# Editing an antibody against a manganese transport regulator

The target was the manganese transport regulator from Eubacteriales.

Target sequence: MIVSLRVLQNSGGGDMEQEREHEFRTLKGYDLSQSRPITYAMEDYLEMICRSCGENGFVRISSLSEQLHVKPSSTSKMMGHLKECGLVDYEKYGLVSPTQQGWKLGQYLLHRHEVLNRFFCLINHTEEELEQTEQIEHFMNRRTVDSIERLILQLESQGNEKTTCEE

Starting antibody Fv, numbered sequentially along each chain: VH: EVQLVQSGAEVKKPGSSVKVSCKASGGRFYIHNFSWVRQAPGQGLEWMGVINILLDTANYAQKFQGRVTITADESTSTAYMELSSLRSEDTAVYYCARARHFYGFFYGLGYWGQGTLVTVSS VL: NFMLTQPHSVSESPGKTVTISCTRSSGNKIGNKFQWYQQRPGSAPTTVIYDGGKRPSGVPDRFSGSIDSSSNSASLTISGLKTEDEADYYCQSSGSLRRILVFGGGTKLTVL

Backbone model:
């Protein structure tokens, strides 16, 4: 089977144009060709904020700094970036809370983490894969996470069906 | 603190529908998951379904799929459960319940409403 | 989906210790995602154990939870039984990726 590759190249008038099908690039090359609304560091901070909010929905900057093993000045600067993106609000006395948009993104980031950890545990037959999950989760797009989730649900449904035969 | 206050008892005829409300106070309503659990007289707890308000998605137990609808109104901090095509075996106390923490998603229920008795009789 | 199996009833004398079991029927090993609820007659349930062994504020330390992965089960242990502990007890876990909740059938505890 022949798959045509076409790349629109600037050429004078009547020249033939060819389409390129696949280009392989380094990770840096892909980063330069794409615009990202938030950084991987911002994702880590938002995820930690959502994990650390108590029932009142707030977390202290000092507590975040301790949990992330960073200086309070670094945390405060990051909160400014998250606020600019509409993901957090500052409250009185060094308290931070996610906005509604911050909670939506944070819930997705926590879900992504759990899906990937569960997937690695299933394929490796382990109980935890937290380190590997932390290392790669930022590179997973939403479509891939959704596909992995569907696969996990299918595999675990098949396991449940088999156990009904034990009696 | 967190409180869940449900609507009052109802008497319904077979074939009709019932809609039970659950008003939440204490905390941010939209970030939490709310489940509905029923208990027929002398029977155990039976999970019916859950709503994730933030994502506007619901999941239902297979037994109730097609008859139950769970919704929420953020402006009034109220969750609802509607059960249609009622039968006598739907006579039960209906509880709303909220997860304990945000990151605990559907792991477990931390707070329970007082219950709403729905009686289905001819 | 899976099932959680509990004994229908248990009984024990005041001051003694009782253990209520909860066995998962299928595949995946039990983790720390188990809850226990207490329901006294005429009342709504309340949470007495969450995440396999944690106690909410106000629940006495004589209530404890444990998990046995080899038998794919969880246990609620109540020591120093009091007459006020007479209630129905339900275990609960969640399905794959936390999409659904599954309750055990409940255990009636009688304190004689």
């Amino acid at each position: 089977m022949i798959v045509s590759l076409r790349v629109l190249q600037n050429s004078g008038g009547g020249d033939m144009e060819q389409e390129r099908e696949h280009e392989f690039r380094t990770l840096k090359g892909y980063d330069l060709s794409q615009s990202r609304p938030i950084t991987y560091a911002m994702e880590d901070y938002l995820e930690m904020i959502c994990r650390s909010c108590g029932e009142n929905g707030f977390v202290r900057i000092s507590s975040l700094s301790e949990q992330l093993h960073v200086k309070p000045s670094s945390t405060s600067k990051m909160m400014g970036h998250l606020k600019e993106c509409g993901l957090v609000d500052y409250e009185k006395y060094g308290l931070v809370s996610p906005t509604q948009q911050g909670w939506k993104l944070g819930q997705y980031l926590l879900h992504r983490h759990e899906v990937l950890n569960r997937f690695f545990c299933l394929i490796n037959h382990t109980e935890e894969e937290l380190e590997q999950t932390e290392q790669i989760e930022h590179f997973m797009n939403r479509r891939t996470v959704d596909s992995i989730e569907r696969l996990i649900l299918q595999l675990e449904s098949q396991g449940n069906e088999k156990t009904t035969c034990e009696e | 603190e967190v409180q869940l206050v449900q609507s009052g008892a109802e008497v319904k005829k077979p074939g009709s529908s019932v809609k039970v409300s659950c008003k939440a106070s204490g905390g941010r309503f939209y970030i939490h998951n709310f489940s509905w659990v029923r208990q027929a007289p002398g029977q155990g707890l039976e999970w019916m379904g859950v709503i994730n308000i933030l994502l506007d998605t619901a999941n239902y137990a297979q037994k109730f799929q097609g008859r139950v609808t769970i919704t929420a109104d953020e402006s009034t901090s109220t969750a609802y459960m509607e059960l249609s095509s009622l039968r006598s075996e739907d006579t039960a106390v209906y509880y709303c319940a909220r997860a304990r923490h945000f990151y605990g998603f559907f792991y477990g229920l931390g707070y329970w409403g007082q219950g709403t008795l729905v009686t289905v009789s001819s | 989906n899976f099932m959680l199996t509990q004994p229908h009833s248990v009984s024990e004398s005041p001051g003694k210790t009782v253990t209520i079991s909860c066995t998962r029927s299928s595949g995946n090993k039990i983790g720390n995602k188990f809850q226990w609820y207490q329901q006294r007659p005429g009342s709504a349930p309340t949470t007495v154990i969450y995440d396999g062994g944690k106690r909410p504020s106000g629940v006495p330390d004589r209530f404890s939870g444990s998990i046995d992965s080899s038998s794919n089960s969880a246990s609620l242990t109540i020591s120093g039984l009091k007459t006020e502990d007479e209630a129905d007890y339900y275990c609960q876990s969640s399905g794959s990726l936390r999409r659904i909740l599954v309750f055990g059938g409940g255990t009636k505890l009688t304190v004689l």

All structures and effects on binding were computed predictions, not measurements.

## Variant 1: light-chain S96→R

Light-chain S96→R likely made the antibody a tighter binder than the starting design. In CDR-L3, serine had hydrogen-bonded to target E156, whereas arginine lay against target L153. Arginine has a long hydrocarbon stem, so the benefit may have come from covering a nonpolar patch beyond serine's reach. This variant became the running best.

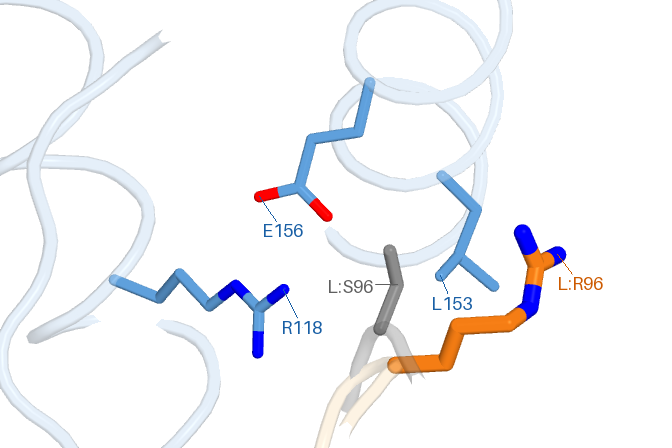
Light-chain S96→R, with the old side chain gray, the new one orange, and target R118, L153 and E156 blue. These views use one predicted model apiece and draw its polar contacts as dashes; some don't hold up in repeat predictions, and the text doesn't count them.

## Variant 2: light-chain N28→T and K33→R

For light-chain N28→T and K33→R, the predicted outcome was a large loss of affinity. In CDR-L1, N28 had grazed target R118, E156, T163 and T164, but threonine reached only T164. K33 had rested against target E167, while arginine found no steady partner. Light-chain L97 also lost contact with target L153, suggesting a disturbance that spread to CDR-L3. Neither edit was kept.

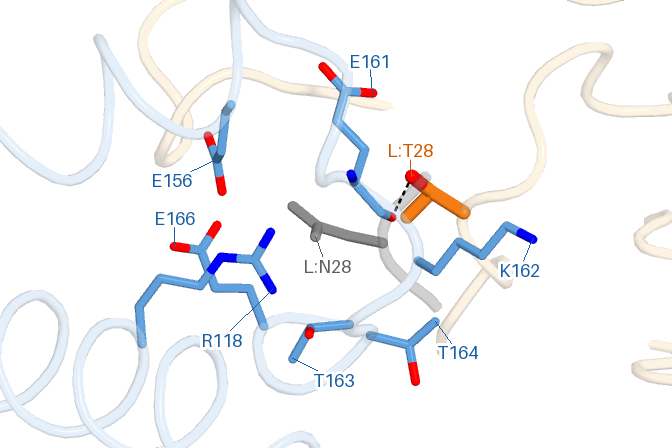
Light-chain N28→T with target R118, E156, T163 and T164.

## Variant 3: light-chain I30→V and K33→R

With light-chain I30→V and K33→R, the modelled interaction suffered greatly. Neither residue at CDR-L1 position 30 held a target contact, so any effect of the smaller valine was probably on the loop's own packing. R33 only brushed target E166 and E167, and light-chain R96 left target L153. New contacts from heavy-chain F102 to target Q107 and L110 did not compensate, and the running best stood.

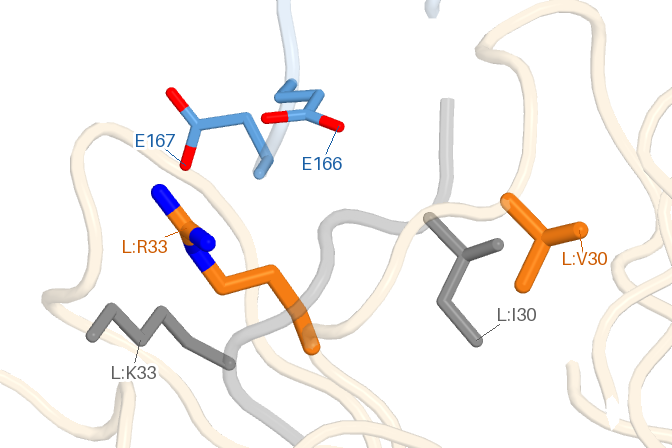
Light-chain I30→V and K33→R with target E166 and E167.

## Variant 4: heavy-chain I31→T, light-chain K33→R

With heavy-chain I31→T and light-chain K33→R, the antibody was expected to bind far less avidly. Heavy-chain I31, in CDR-H1, had leaned on target W103, a ring that the smaller, more polar threonine might cover poorly. However, the complex could not be modelled with confidence, so the new contacts were unknown, and neither edit could be blamed alone. Both were dropped.

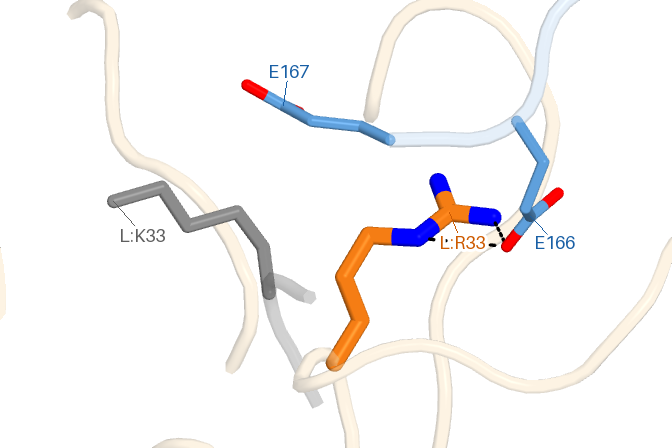
Light-chain K33→R with target E166 and E167.

## Variant 5: light-chain G31→I

Light-chain G31→I made predicted binding much weaker. This CDR-L1 glycine had only skimmed target E166, and isoleucine made no lasting contact, yet light-chain L97 and R99 both came away from target L153. Glycine permits backbone angles that a β-branched residue resists, so the edit may have distorted the loop and its neighbour. It was discarded.

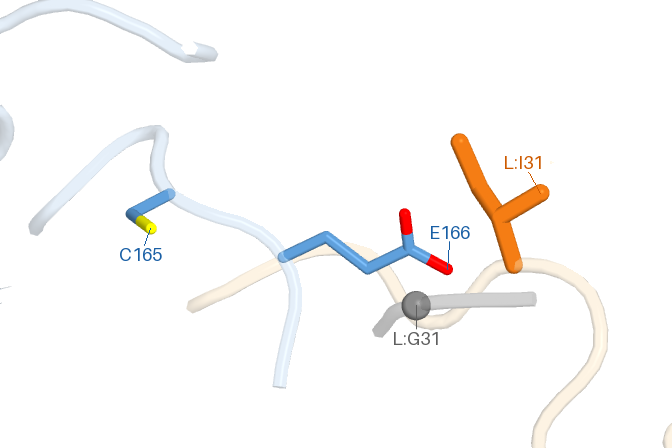
Light-chain G31→I with target C165 and E166.

## Variant 6: light-chain G95→D

All told, the light-chain G95→D variant was predicted to bind about as strongly as the running best. Where glycine had made no steady contact, the CDR-L3 aspartate formed a salt bridge with target R118. It also sat near the like charges of target E156 and E166, and light-chain R98 lost its salt bridge with target E114. These changes plausibly cancelled, and the edit was set aside.

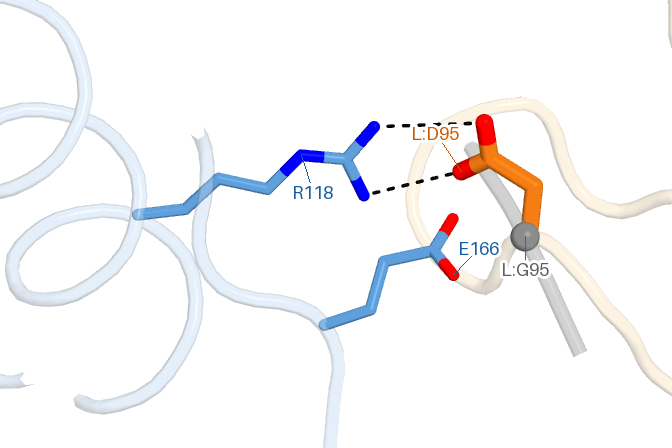
Light-chain G95→D with target R118 and E166.

## Variant 7: heavy-chain F106→R, light-chain G31→R and N32→V

Heavy-chain F106→R with light-chain G31→R and N32→V likely made a looser binder. CDR-H3 position 106 had no steady contact before or after. In CDR-L1, R31 reached target E127, while V32 gave up a faint contact with target E167. The pose shifted and heavy-chain R100 lost its salt bridge with target E55, a possible cost that no single edit could be charged with. None was retained.

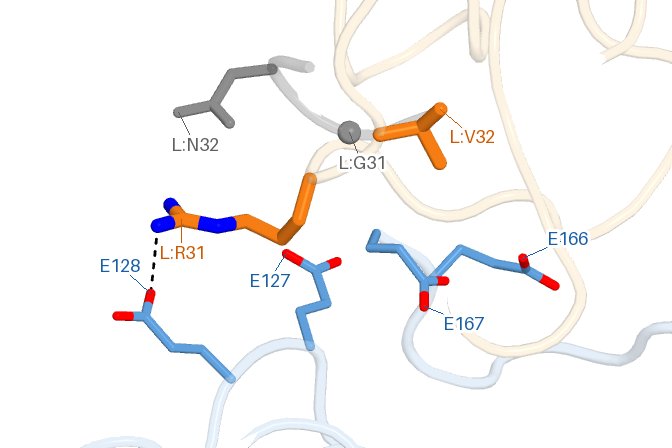
Light-chain G31→R and N32→V with target E127, E166 and E167, the old binder overlaid on the new pose.

## Variant 8: heavy-chain R100→E, light-chain N28→S

For heavy-chain R100→E and light-chain N28→S, the predicted outcome was a steep fall in affinity. In CDR-H3, R100 had paired with target E55, whereas light-chain N28 had made only glancing contacts. Reversing the charge could have turned attraction into repulsion, but no reliable pose emerged to support that inference. The running best was unchanged.

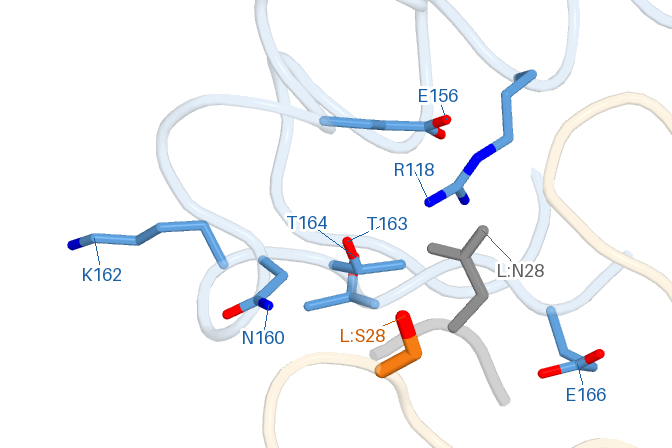
Light-chain N28→S with target R118, E156, T163 and T164.

## Variant 9: heavy-chain Y103→R, light-chain L97→F

With heavy-chain Y103→R and light-chain L97→F, the computed interaction suffered severely. The CDR-H3 tyrosine had covered target C50 and L110, and the CDR-L3 leucine had nestled among target V115, R118, E149, I152 and L153. A charge on the first patch or a bulky ring in the second might have fitted badly, though the new pose was too uncertain to tell. Both edits were dropped.

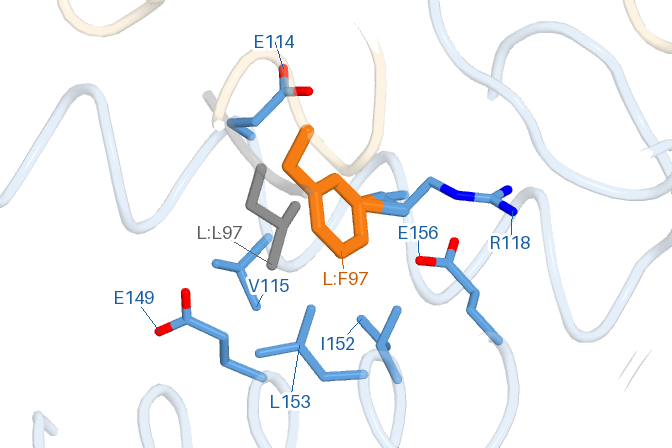
Light-chain L97→F with target V115, R118, E149, I152 and L153.

## Variant 10: heavy-chain G104→Y, light-chain G95→D

Heavy-chain G104→Y with light-chain G95→D made predicted binding stronger. The CDR-H3 glycine had scarcely met target Q107, whereas tyrosine extended far enough to hydrogen-bond to target R51. Light-chain D95 again paired with target R118, and light-chain R96 moved from target L153 into a salt bridge with target E114.

Because G95→D alone had been neutral on the same background, the tyrosine appeared to make the difference, either by itself or in concert with the aspartate. Both edits entered the running best.

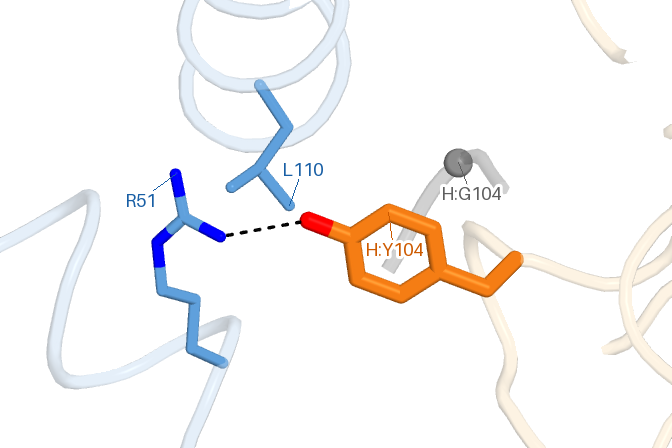
Heavy-chain G104→Y with target R51 and L110, the old binder overlaid on the new pose.

## Variant 11: light-chain D95→E

With light-chain D95→E, the antibody was expected to bind much as before. The longer glutamate reduced the CDR-L3 salt bridge with target R118 to a faint contact, and heavy-chain Y104 lost its hydrogen bond to target R51. Neither bond therefore seemed essential, which left the tyrosine's benefit without a clear explanation. Aspartate stayed.

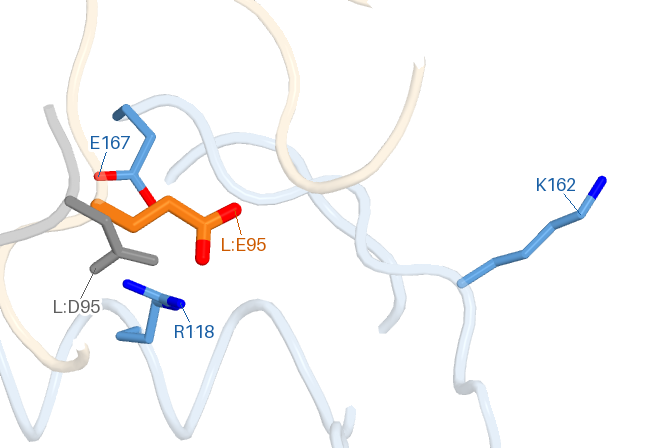
Light-chain D95→E with target R118, K162 and E167.

## Variant 12: heavy-chain Y30→L and Y107→R, light-chain K29→S

Overall, the variant carrying heavy-chain Y30→L and Y107→R with light-chain K29→S was predicted to bind more weakly. In CDR-H1, Y30 had spanned target Q100 and W103, but leucine reached only Q100. In CDR-H3, position 107 traded a hydrogen bond to target E114 for one to the backbone of target E167. CDR-L1 position 29 remained marginal, near target T164. Losing the aromatic contacts was a plausible but unisolated cause, and all three edits were discarded.

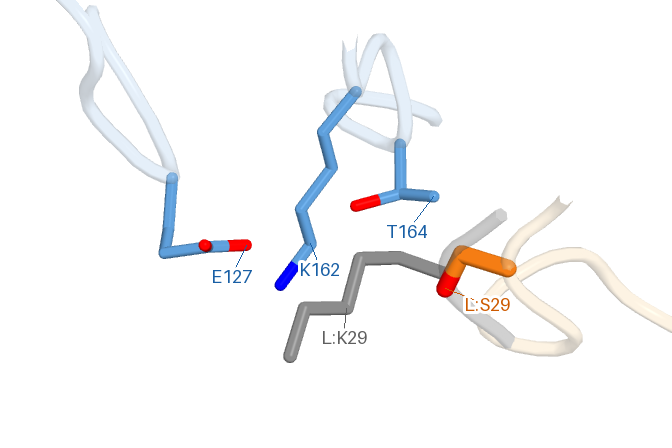
Light-chain K29→S with target E127, K162 and T164.

## Variant 13: heavy-chain Y107→H, light-chain L97→N and R99→S

Heavy-chain Y107→H with light-chain L97→N and R99→S likely made a far looser binder. The tyrosine had hydrogen-bonded to target E114, the leucine had fitted against target R118, E149 and I152, and the arginine had formed a salt bridge with target E149. Smaller polar replacements may have weakened CDR-H3 and CDR-L3 together, although no dependable structure showed what they did. None was carried forward.

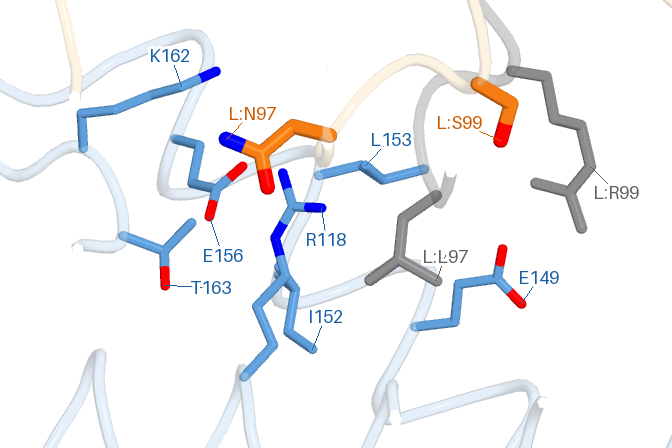
Light-chain L97→N and R99→S with target R118, E149 and I152, the variant overlaid on the earlier pose.

## Variant 14: heavy-chain Y103→K, light-chain G31→S and K33→R

For heavy-chain Y103→K with light-chain G31→S and K33→R, the predicted outcome was a loss of affinity. Heavy-chain position 103 left target L110 for target R51, placing lysine against another positive side chain, perhaps unfavourably. Heavy-chain Y104 also lost its hydrogen bond to that arginine.

Light-chain S31 settled against target E166, and light-chain R33 kept contact with target E167 while hydrogen-bonding to its backbone. Added contacts thus did not guarantee improvement, and the running best stood.

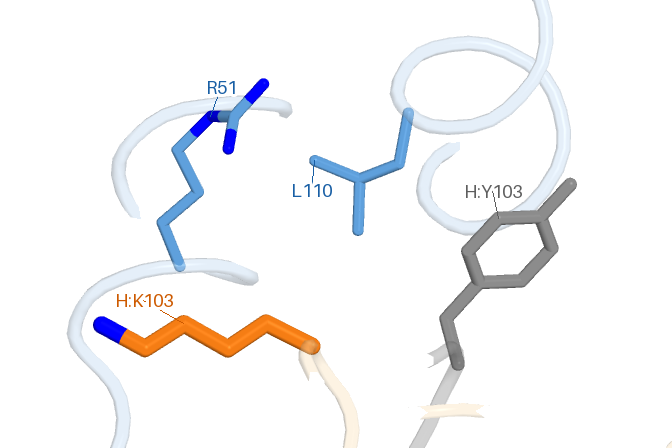
Heavy-chain Y103→K with target R51 and L110, the old binder overlaid on the new pose.

## Variant 15: heavy-chain R28→I and Y103→Q, light-chain R96→P

With heavy-chain R28→I and Y103→Q plus light-chain R96→P, the modelled interaction benefited. CDR-H1 position 28 exchanged hydrogen bonds to target S97 and the P98 backbone for slight contacts with target E55, N56, G57 and W103. Heavy-chain position 103 left target L110 and bonded through its own backbone to target Q107. Light-chain R96 had bonded to target H111 and E114, whereas proline merely brushed target E114 and R118.

These local losses suggested that the gain came from the accompanying shift in pose. Heavy-chain R98 replaced heavy-chain R100 as the salt-bridge partner of target E55, heavy-chain V2 closed against that glutamate, and heavy-chain F102 reached target G106. No edit could be credited alone, and all three joined the running best.

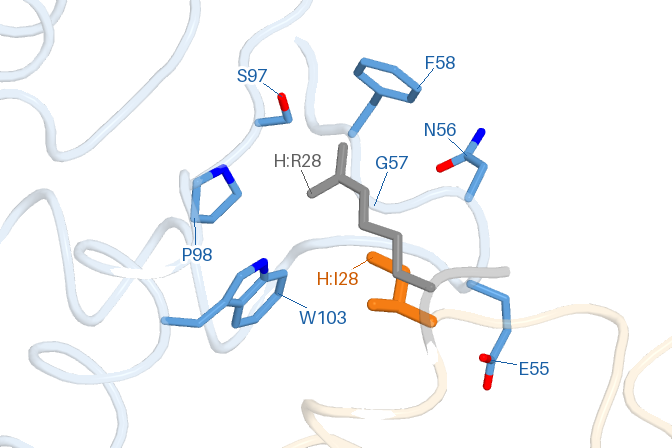
Heavy-chain R28→I with target E55, N56, G57, S97, P98 and W103.

## Variant 16: light-chain R98→I

With light-chain R98→I, the antibody was expected to bind about as avidly as before. Isoleucine preserved the CDR-L3 contact with target L153 but removed both a salt bridge with target E156 and a like-charge approach to target R118. The lost attraction and the relieved repulsion may have balanced. Arginine was retained.

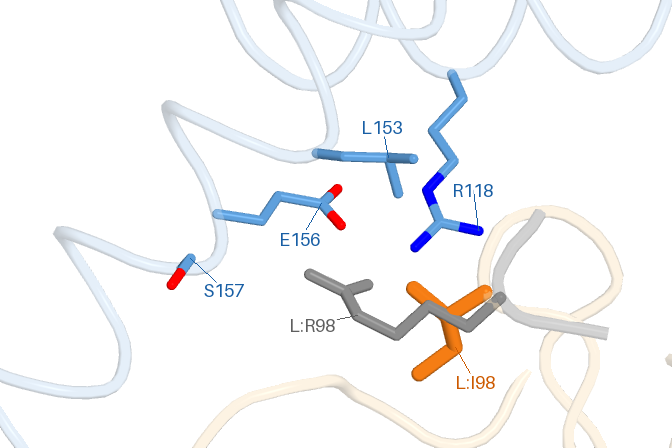
Light-chain R98→I with target R118, L153, E156 and S157.

## Variant 17: light-chain L97→T

Light-chain L97→T made predicted binding essentially no different. Leucine had lain against target R118, E149 and I152, whereas threonine hydrogen-bonded to target R118 and touched target L153. That bond, with added contacts such as heavy-chain Y107 against target E114, may have offset the smaller nonpolar surface. Leucine stayed.

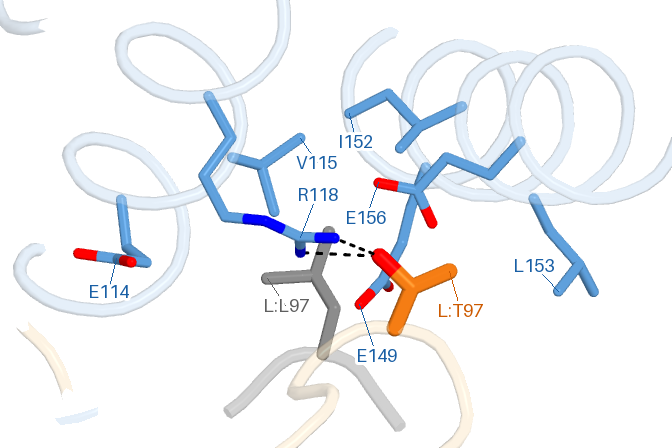
Light-chain L97→T with target R118, E149, I152 and L153.

## The overall best and what the target wanted

The overall best was variant 15, predicted to bind far more strongly than the starting design. It carried heavy-chain R28→I, Y103→Q and G104→Y, with light-chain G95→D and S96→P.

Final sequence: VH: EVQLVQSGAEVKKPGSSVKVSCKASGGIFYIHNFSWVRQAPGQGLEWMGVINILLDTANYAQKFQGRVTITADESTSTAYMELSSLRSEDTAVYYCARARHFQYFFYGLGYWGQGTLVTVSS VL: NFMLTQPHSVSESPGKTVTISCTRSSGNKIGNKFQWYQQRPGSAPTTVIYDGGKRPSGVPDRFSGSIDSSSNSASLTISGLKTEDEADYYCQSSDPLRRILVFGGGTKLTVL

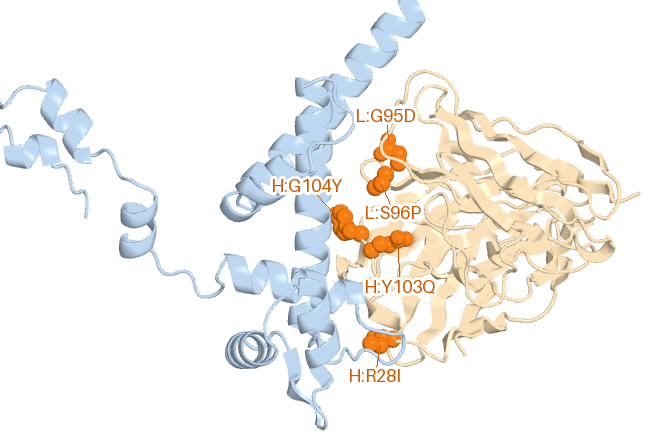
The final complex, with the target pale blue, the binder pale orange, and side chains that differ from the start as orange spheres.

The predictions favoured aromatic and aliphatic heavy-chain residues along the target's helical surface from Q100 to E114. Heavy-chain Y30, I31, L54 and F102 gathered around target W103, while heavy-chain Y104 and F105 covered target H111. Polar partners completed this patch: heavy-chain N52 and the Q103 backbone for target Q107, and heavy-chain R98 and Y111 for target E55. Most of these positions were never edited, so their importance rested on modelled contacts.

On the light chain, D95, L97 and R98 faced the target's mixed surface of R118, E149, I152, L153 and E156. Here the predictions favoured keeping contact without demanding particular salt bridges, accepting glutamate at 95, threonine at 97 or isoleucine at 98, each tried separately.

The predictions disfavoured replacing light-chain G31, most clearly with isoleucine. Other cautions came only from combined edits: light-chain K33→R, phenylalanine or asparagine at light-chain 97, a positive charge at heavy-chain 103, a negative charge at heavy-chain 100, and the replacements tried for heavy-chain Y30, I31 and Y107.